User: The target is a DUF3806 domain-containing protein from Gammaproteobacteria, possibly just one domain of it, and the binder is a nanobody.

Target: MSVSGSELKQLMIDTAADASAYAAEEFAATLDQSVESLETVDQLILQAREKYGQDIHNSEIIFTLCNMFGAYVGEIFRNQYGGTWVYDASDNQAPSVFLQKGEYTFAFAGIIYQRLINDQTLSVRRYYEEAVTNAVPKQ

Starting design: QVQLVESGGALVQPGGSLRLSCAASGFIPSIFSMRWYRQAPGKEREWVAGMLYFIGFTSYEDSVKGRFTISRDDARNTVYLQMNSLKPEDTAVYYCNVWDQGIYWGQGTQVTVSS

Here is the predicted structure of the unmutated complex.
Amino acid sequence: MSVSGSELKQLMIDTAADASAYAAEEFAATLDQSVESLETVDQLILQAREKYGQDIHNSEIIFTLCNMFGAYVGEIFRNQYGGTWVYDASDNQAPSVFLQKGEYTFAFAGIIYQRLINDQTLSVRRYYEEAVTNAVPKQ
Amino acid sequence: QVQLVESGGALVQPGGSLRLSCAASGFIPSIFSMRWYRQAPGKEREWVAGMLYFIGFTSYEDSVKGRFTISRDDARNTVYLQMNSLKPEDTAVYYCNVWDQGIYWGQGTQVTVSS
């Protein structure tokens, strides 16, 4: 691995902070790392679609928005329930970052992509709550 | 495989300026973010500045706002940190980080601000 676990954790924290700064500066919206703010993320995805218009289909813009907001969602999960960020570069052509909690892995960037591009009725907050239900024992 | 090499660190007087460079040896087709970090002796590495490249968003740690500017020159495949109004507390080894699909770090360049 070319990236240590502590380096990756720092990068994900910093990327989540970028999402908060971007929301405040570009949309006057507050992302305070609460679960409630995931409704704001749902709205910010729609606002980003409006801001970029047809450019929303640019792969670099998609990649940026998905990883930025994905890191934000993942940090909420990690702060509430734990888990470990993992960088898998075993295939140099397709490196990936995901949050691992027990036997479950979460690529939160994926739900950002789905709402951003494929289905604007999909809720990031609802997906987060399902992830919690599946990965975190009750009681 | 991308390799990053920082340069431009030097000894400089308080109030002076430096421009740090981070040269990439491979192609970087789709940059998500570019960031500068620094580490003073006996301290943890801390974030200084970042850029979300394709949406043009830059951000800075509070103590460097207005003094430091992160940028990129695509023609030279190089990331820069322009540091103005340098203070002794800016003394550190400075590291660049580039995240495209993979995550890459440079080896660092020493900045020393003292009379």

How does this design sit?

Reply: All structures and outcomes here are a structural model's predictions, plausible but unverified by experiment. Numbering is sequential along each chain, with no antibody scheme.

The nanobody lies across a largely helical face. Its framework meets the target's first helix, where binder R45 forms a salt bridge with target E7, and binder Y37 and W105 hydrogen-bond to target D14 and E7 respectively. In CDR1, R35 bonds with target T15 and D18, and F32 rests on a neighbouring helix. CDR2 covers the area around target Y22, while W99 and I103 of CDR3 reach a hydrophobic patch including target L11, M12 and Y87.

User: The starting sequence is the working design, against which trials are compared. What do the binder replacements F32L and L52I do?

Reply: The predicted effect is negative. In CDR1, leucine keeps target F63, T64 and N67 but gives up phenylalanine's contacts with T15 and M68. CDR2 position 52 still touches target D18. Elsewhere, binder W99 gains target N67 and binder I55 loses target T64. Either replacement could be responsible.

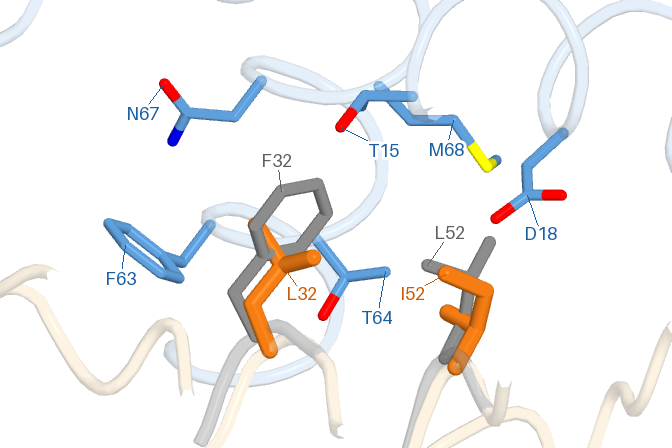
F32L and L52I near target T15, D18, F63 and M68, with old side chains gray, new ones orange and target residues blue. Only one of the repeated predictions is pictured each time, with dashes for its possible hydrogen bonds; the text goes by what most predictions agree on, which may be fewer bonds.

User: What about F32W with I103F?

Reply: This is a poorer predicted binder. Tryptophan also loses target T15 and M68. In CDR3, I103 touches target V3, L11 and Y87, with a backbone hydrogen bond to Y87; phenylalanine touches only L8 and L11. The binder's R45 salt bridge goes too, suggesting that the added bulk shifts the nanobody.

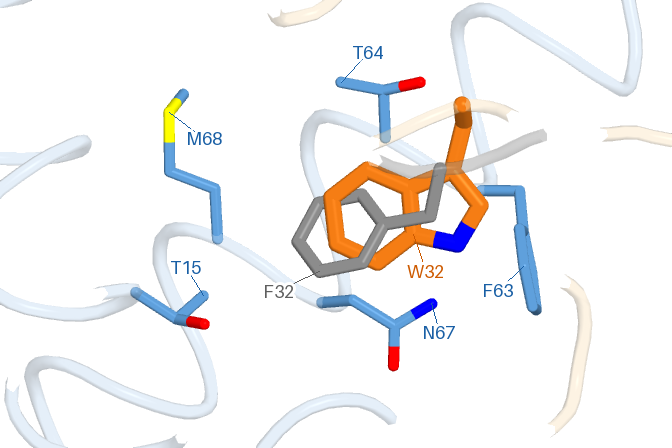
F32W beside target T15, F63, T64, N67 and M68.

User: And Q101A with I103T, both in CDR3?

Reply: They are predicted to be severely damaging, and the variant cannot be placed reliably. Binder Q101 ordinarily lies against target P95. Alanine shortens that reach, while threonine brings a hydroxyl to the hydrophobic site at target V3 and L11, so both may cost packing.

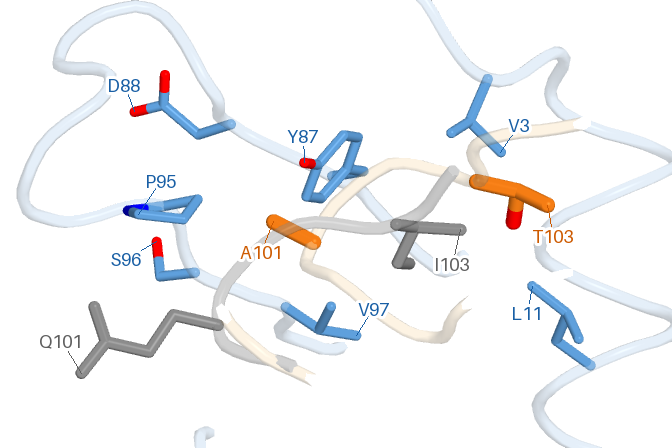
Q101A and I103T laid onto the earlier design's pose, near target V3, L11, Y87 and P95.

User: How does CDR2 take F54R and I55M?

Reply: The pair is predicted to be tolerated, with essentially no change. Arginine keeps phenylalanine's contact with target E60, adds I61 and forms a salt bridge with target D55. Flexible methionine extends isoleucine's contacts from target Y22 and T64 to Y52 and L65. These additions bring no evident benefit, and the working design stays.

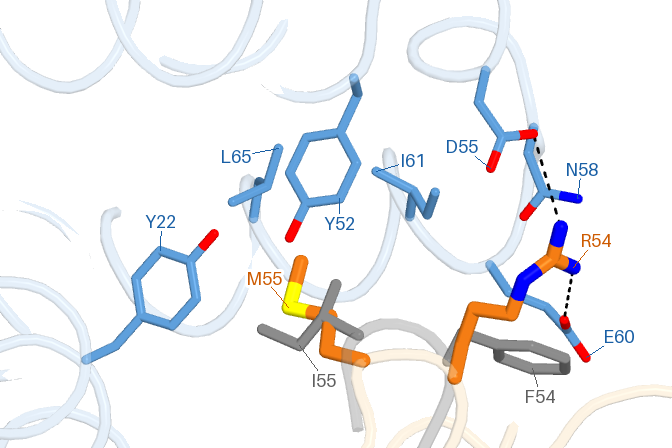
F54R and I55M among target Y22, Y52, D55, E60, I61 and L65.

User: What happens with F57V and I103V?

Reply: The predicted effect is strongly negative, leaving the binding arrangement uncertain. In the working design, the ring of CDR2's F57 spans target A21, Y22 and E25. Valine is smaller than either original residue, so two separate patches may be underfilled at once.

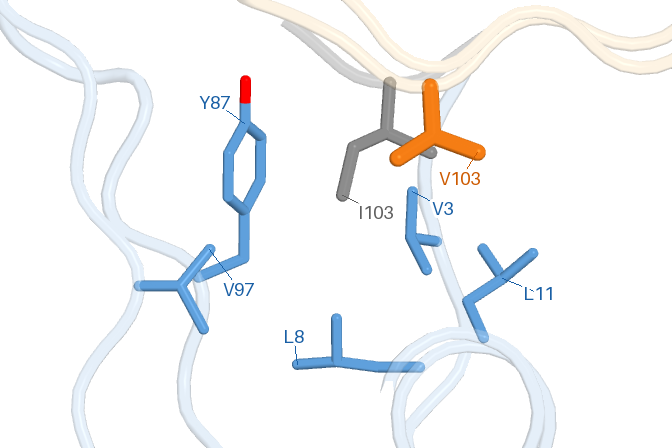
I103V with target V3, L8, L11, Y87 and V97.

User: How does a trial of S30G and I55P go?

Reply: It gives a poorer predicted binder. CDR1 position 30 only grazes target E60 and F63, as serine or glycine. Proline at 55 holds target Y22 but loses T64, and its ring may constrain the CDR2 backbone awkwardly.

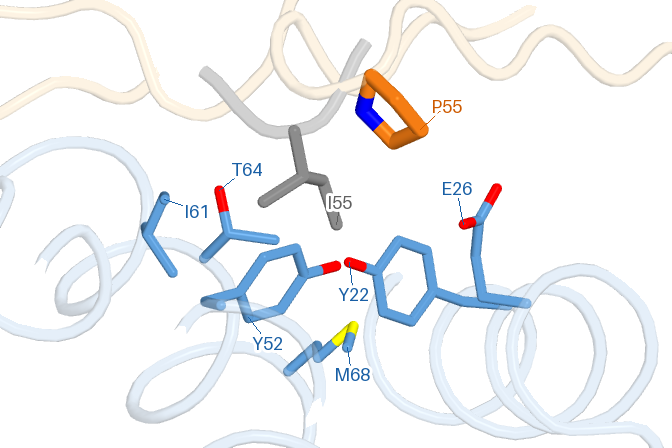
I55P near target Y22, Y52, I61 and T64.

User: And S30I with I103P?

Reply: These are predicted to be very damaging, with no dependable placement. Binder S30 has little contact to lose. Proline lacks an amide hydrogen and restricts the backbone, which could upset binder 103's bond to target Y87, though its effect is not isolated.

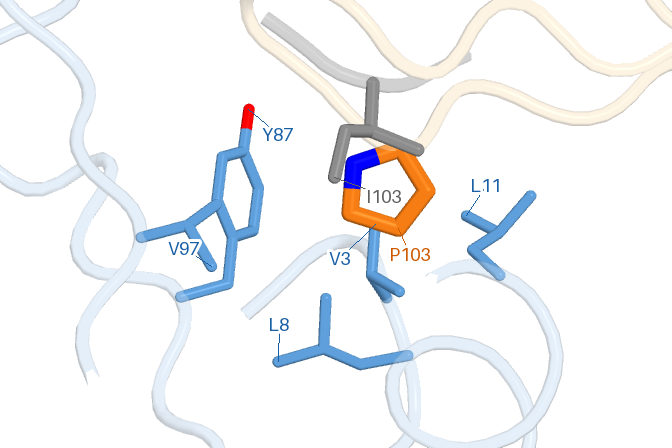
I103P laid onto the earlier design's pose, beside target V3, L11 and Y87.

User: What about leucines at two sites, P29L and F54L?

Reply: The result is a much poorer predicted binder whose position is unresolved. Binder P29 in CDR1 just brushes target E60, and binder F54 rests against it. Such modest contacts do not explain the drop; altered loop shape is one possibility.

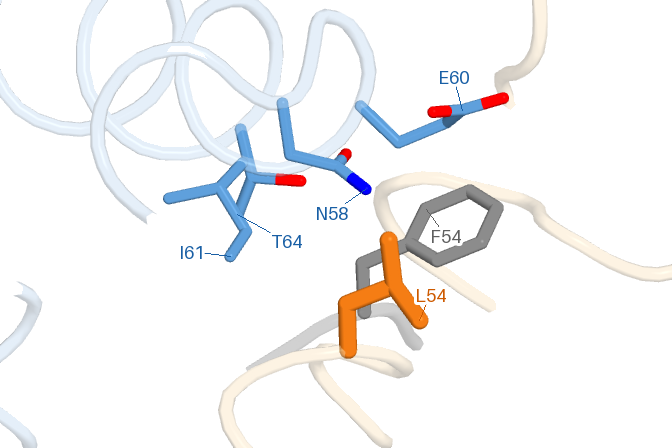
F54L near target N58, E60, I61 and T64.

User: What do F57D and N97F do?

Reply: Their predicted effect is sharply negative, and no trustworthy complex emerges. Aspartate swaps a ring for a negative charge near acidic target E25, which may repel it. Binder N97, at the base of CDR3, already touches target L11, so phenylalanine might crowd that spot.

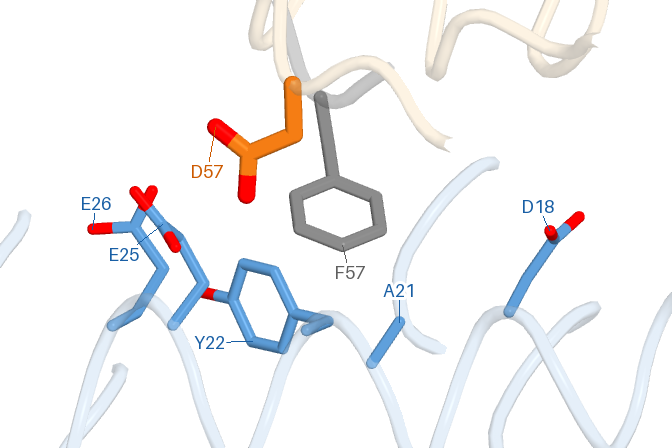
F57D facing target D18, A21, Y22, E25 and E26.

User: How about F32L with F57I?

Reply: This combination is predicted to be highly damaging, again without a reliable placement. It fares worse than F32L with L52I, which casts suspicion on binder 57. Isoleucine is hydrophobic but lacks the flat surface that phenylalanine lays over target A21, Y22 and E25.

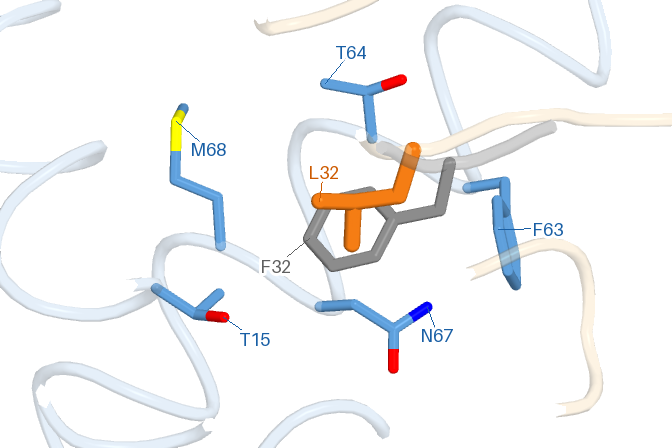
F32L among target T15, F63, T64, N67 and M68.

User: And F32L with D100S?

Reply: The predicted effect is negative. Binder L32 now touches only target F63 and N67, while CDR3 position 100 skims F63 with either side chain. Binder I103 loses its backbone bond to target Y87, and binder W105 its packing against target E7, so the disturbance seems to spread.

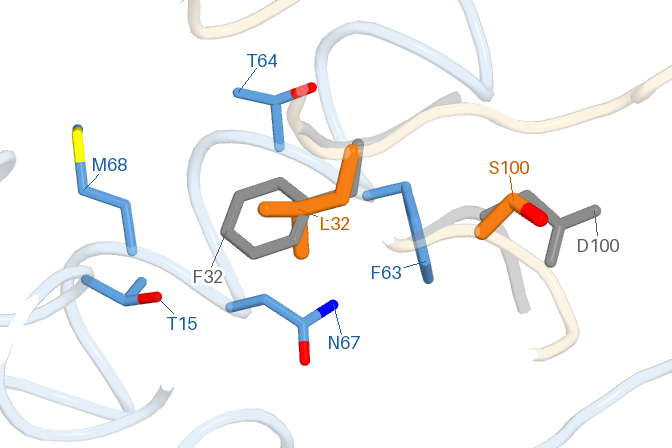
F32L and D100S with target T15, F63, T64, N67 and M68.

User: What comes of S30D and S59A?

Reply: A far poorer predicted binder, with an uncertain position on the target. Alanine removes the hydroxyl that CDR2's S59 uses to bond with target D18, and aspartate puts a like charge near target E60. Either might contribute.

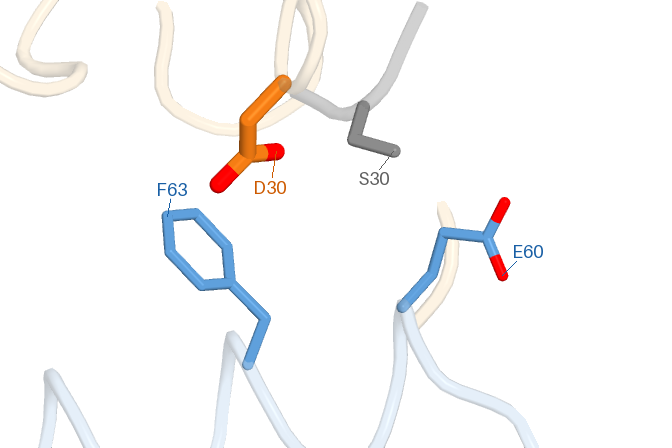
S30D laid onto the earlier design's pose, near target E60 and F63.

User: What about F57L and I103Y?

Reply: They are predicted to be severely damaging, and the complex is too uncertain to read. Leucine removes the ring against target Y22, and tyrosine may be too large for isoleucine's place among target V3, L11 and Y87. Every trial so far that alters either binder position has fared worse, though always with a second replacement.

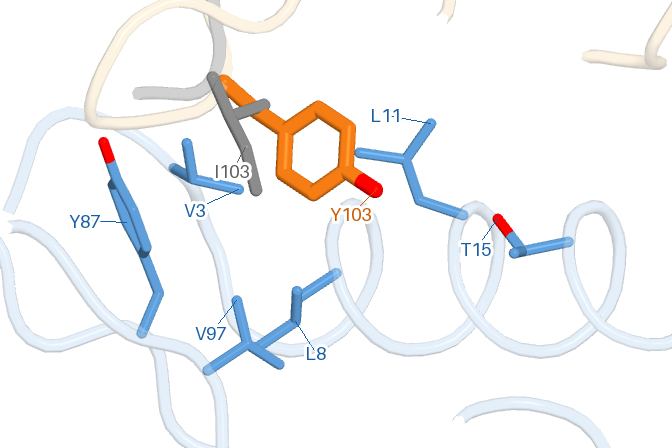
I103Y laid onto the earlier design's pose, among target V3, L8, L11 and Y87.

User: And R35F with I55R?

Reply: The predicted effect is strongly negative, with no credible placement. Phenylalanine can reproduce neither binder R35's hydrogen bond to target T15 nor its salt bridge with D18. Arginine at 55 also brings charge to an uncharged site at target Y22 and T64, so there are two plausible causes.

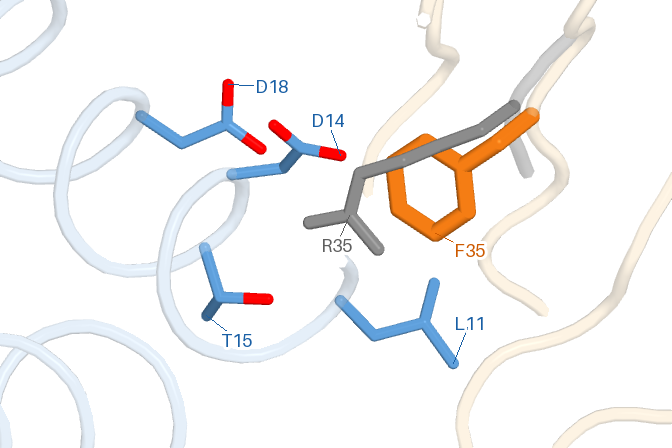
R35F laid onto the earlier design's pose, near target L11, D14, T15 and D18.

User: What do F32S and G102Y do?

Reply: They give a much better predicted binder, which becomes the working design. CDR3's G102 hardly reaches target Y87 and P95, whereas tyrosine lies against A89 and P95, a ring against small nonpolar side chains. Serine at 32 keeps only target F63, but binder S30 now hydrogen-bonds to target E60, and binder I55 gains target L65.

The small serine may let CDR1 settle in a way leucine and tryptophan do not, or tyrosine may supply most of the gain. No variant separates them, but F32's broad contacts are evidently dispensable in this combination.

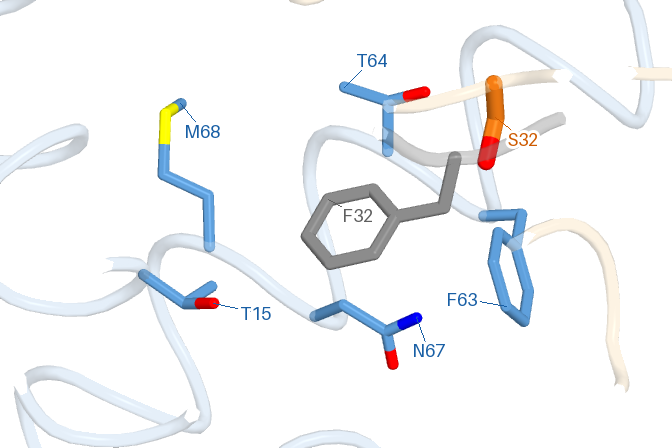
F32S beside target T15, F63, T64, N67 and M68.

User: On that working design, what about I55V and S59R?

Reply: The pair is predicted to be advantageous and is carried forward. At this stage binder S59 scarcely meets target D18. The longer arginine forms a salt bridge with it, hydrogen-bonds to the backbone of target D14 and lies along A17 and A21. Valine keeps target Y22, Y52 and T64 while shedding I61, L65 and M68. Arginine's fit to this acidic helix is the likelier explanation, though that is an inference.

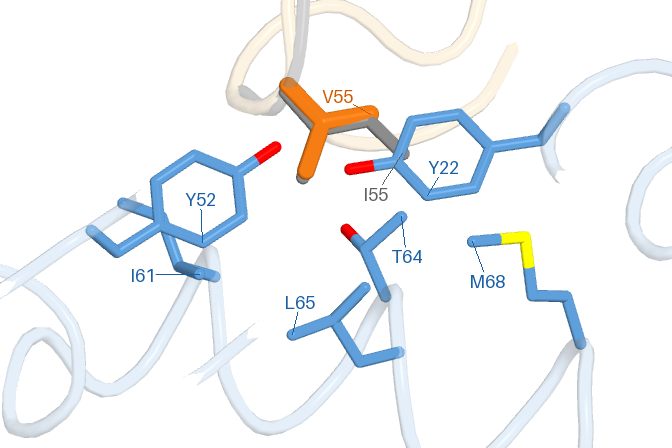
I55V among target Y22, Y52, I61, T64, L65 and M68.

User: How do F57V and Y102D fare from there?

Reply: The predicted effect is negative, so neither is kept. Valine retains target Y22 but loses A21 and E25. Aspartate hydrogen-bonds to target Y87 but surrenders tyrosine's packing on A89 and P95. Elsewhere, binder L52 gains target M68, binder V55 trades target Y52 for L65, and binder W105 loses target V3. The new contacts apparently cannot make up for two missing rings.

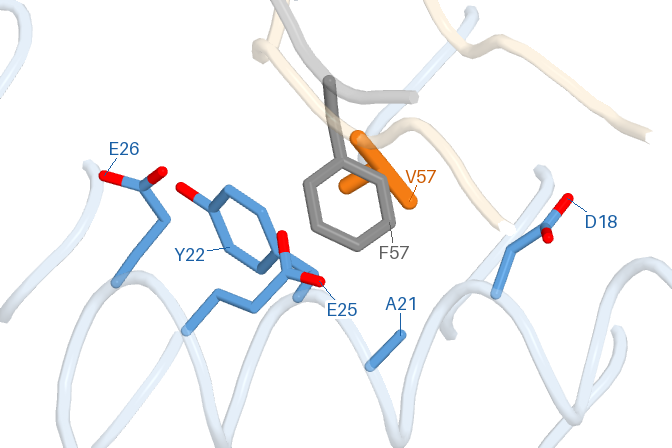
F57V facing target D18, A21, Y22, E25 and E26.

User: And F54Y with R59L?

Reply: That is a poorer predicted binder than the working design. Tyrosine rests on target E60 just as phenylalanine does. Leucine still touches target D18 but loses the salt bridge, the bond to D14's backbone and the contacts with A17 and A21. This points to binder R59 as useful, although F54Y could share the blame.

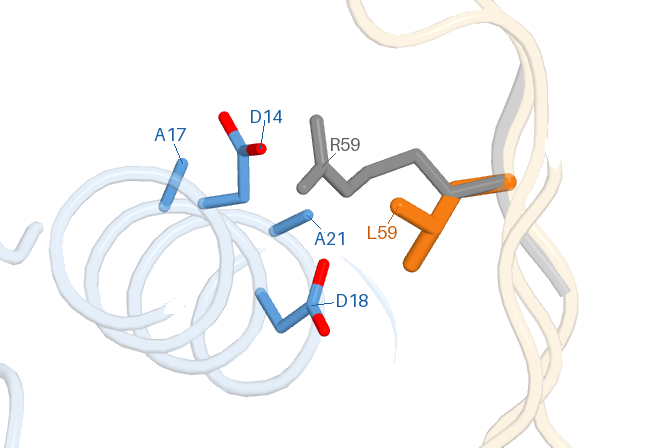
R59L beside target D14, A17, D18 and A21.

User: Which design is best overall?

Reply: The one carrying F32S, I55V, S59R and G102Y. It is a far better predicted binder than the start, and its interface is modelled with confidence.

Final design: QVQLVESGGALVQPGGSLRLSCAASGFIPSISSMRWYRQAPGKEREWVAGMLYFVGFTRYEDSVKGRFTISRDDARNTVYLQMNSLKPEDTAVYYCNVWDQYIYWGQGTQVTVSS

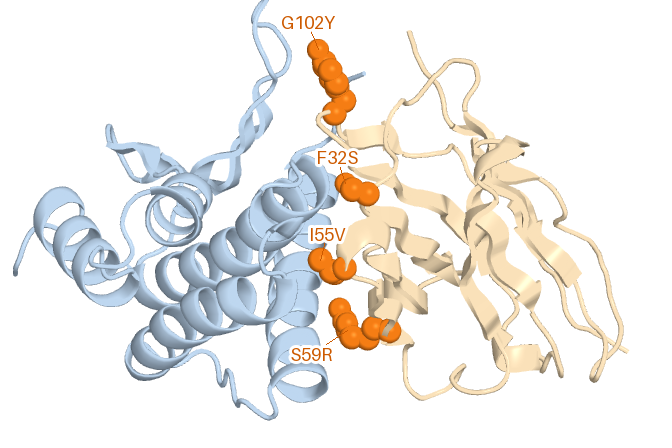
The whole final complex, with the target pale blue, the binder pale orange and side chains that differ from the start as orange spheres.

User: What does this target want from a binder?

Reply: The predictions favor charged and polar partners along its acidic first helix: binder R35 and R59 at target D18, binder R45 at target E7, and binder Y37 at target D14. Around these they favor hydrophobic side chains of suitable shape, with an aromatic ring at binder 57 over target A21, Y22 and E25, another at 102 against target A89 and P95, and isoleucine at 103 beside target V3, L11 and Y87. Binder W99 also packs broadly, though it is never varied.

The best design has small serines at binder 30 and 32, facing target E60 and F63, and a compact valine at 55 against target Y22, Y52 and T64. Binder 54 appears to accept arginine as well as phenylalanine, at least alongside I55M.

The predictions discourage removing the arginines facing target D18, losing the rings at binder 57 or 102, resizing 103, introducing proline at 55 or 103, and placing aspartate near target E25 or E60. Since all replacements come in pairs, these preferences are inferred, and extra contacts alone do not guarantee better predicted binding.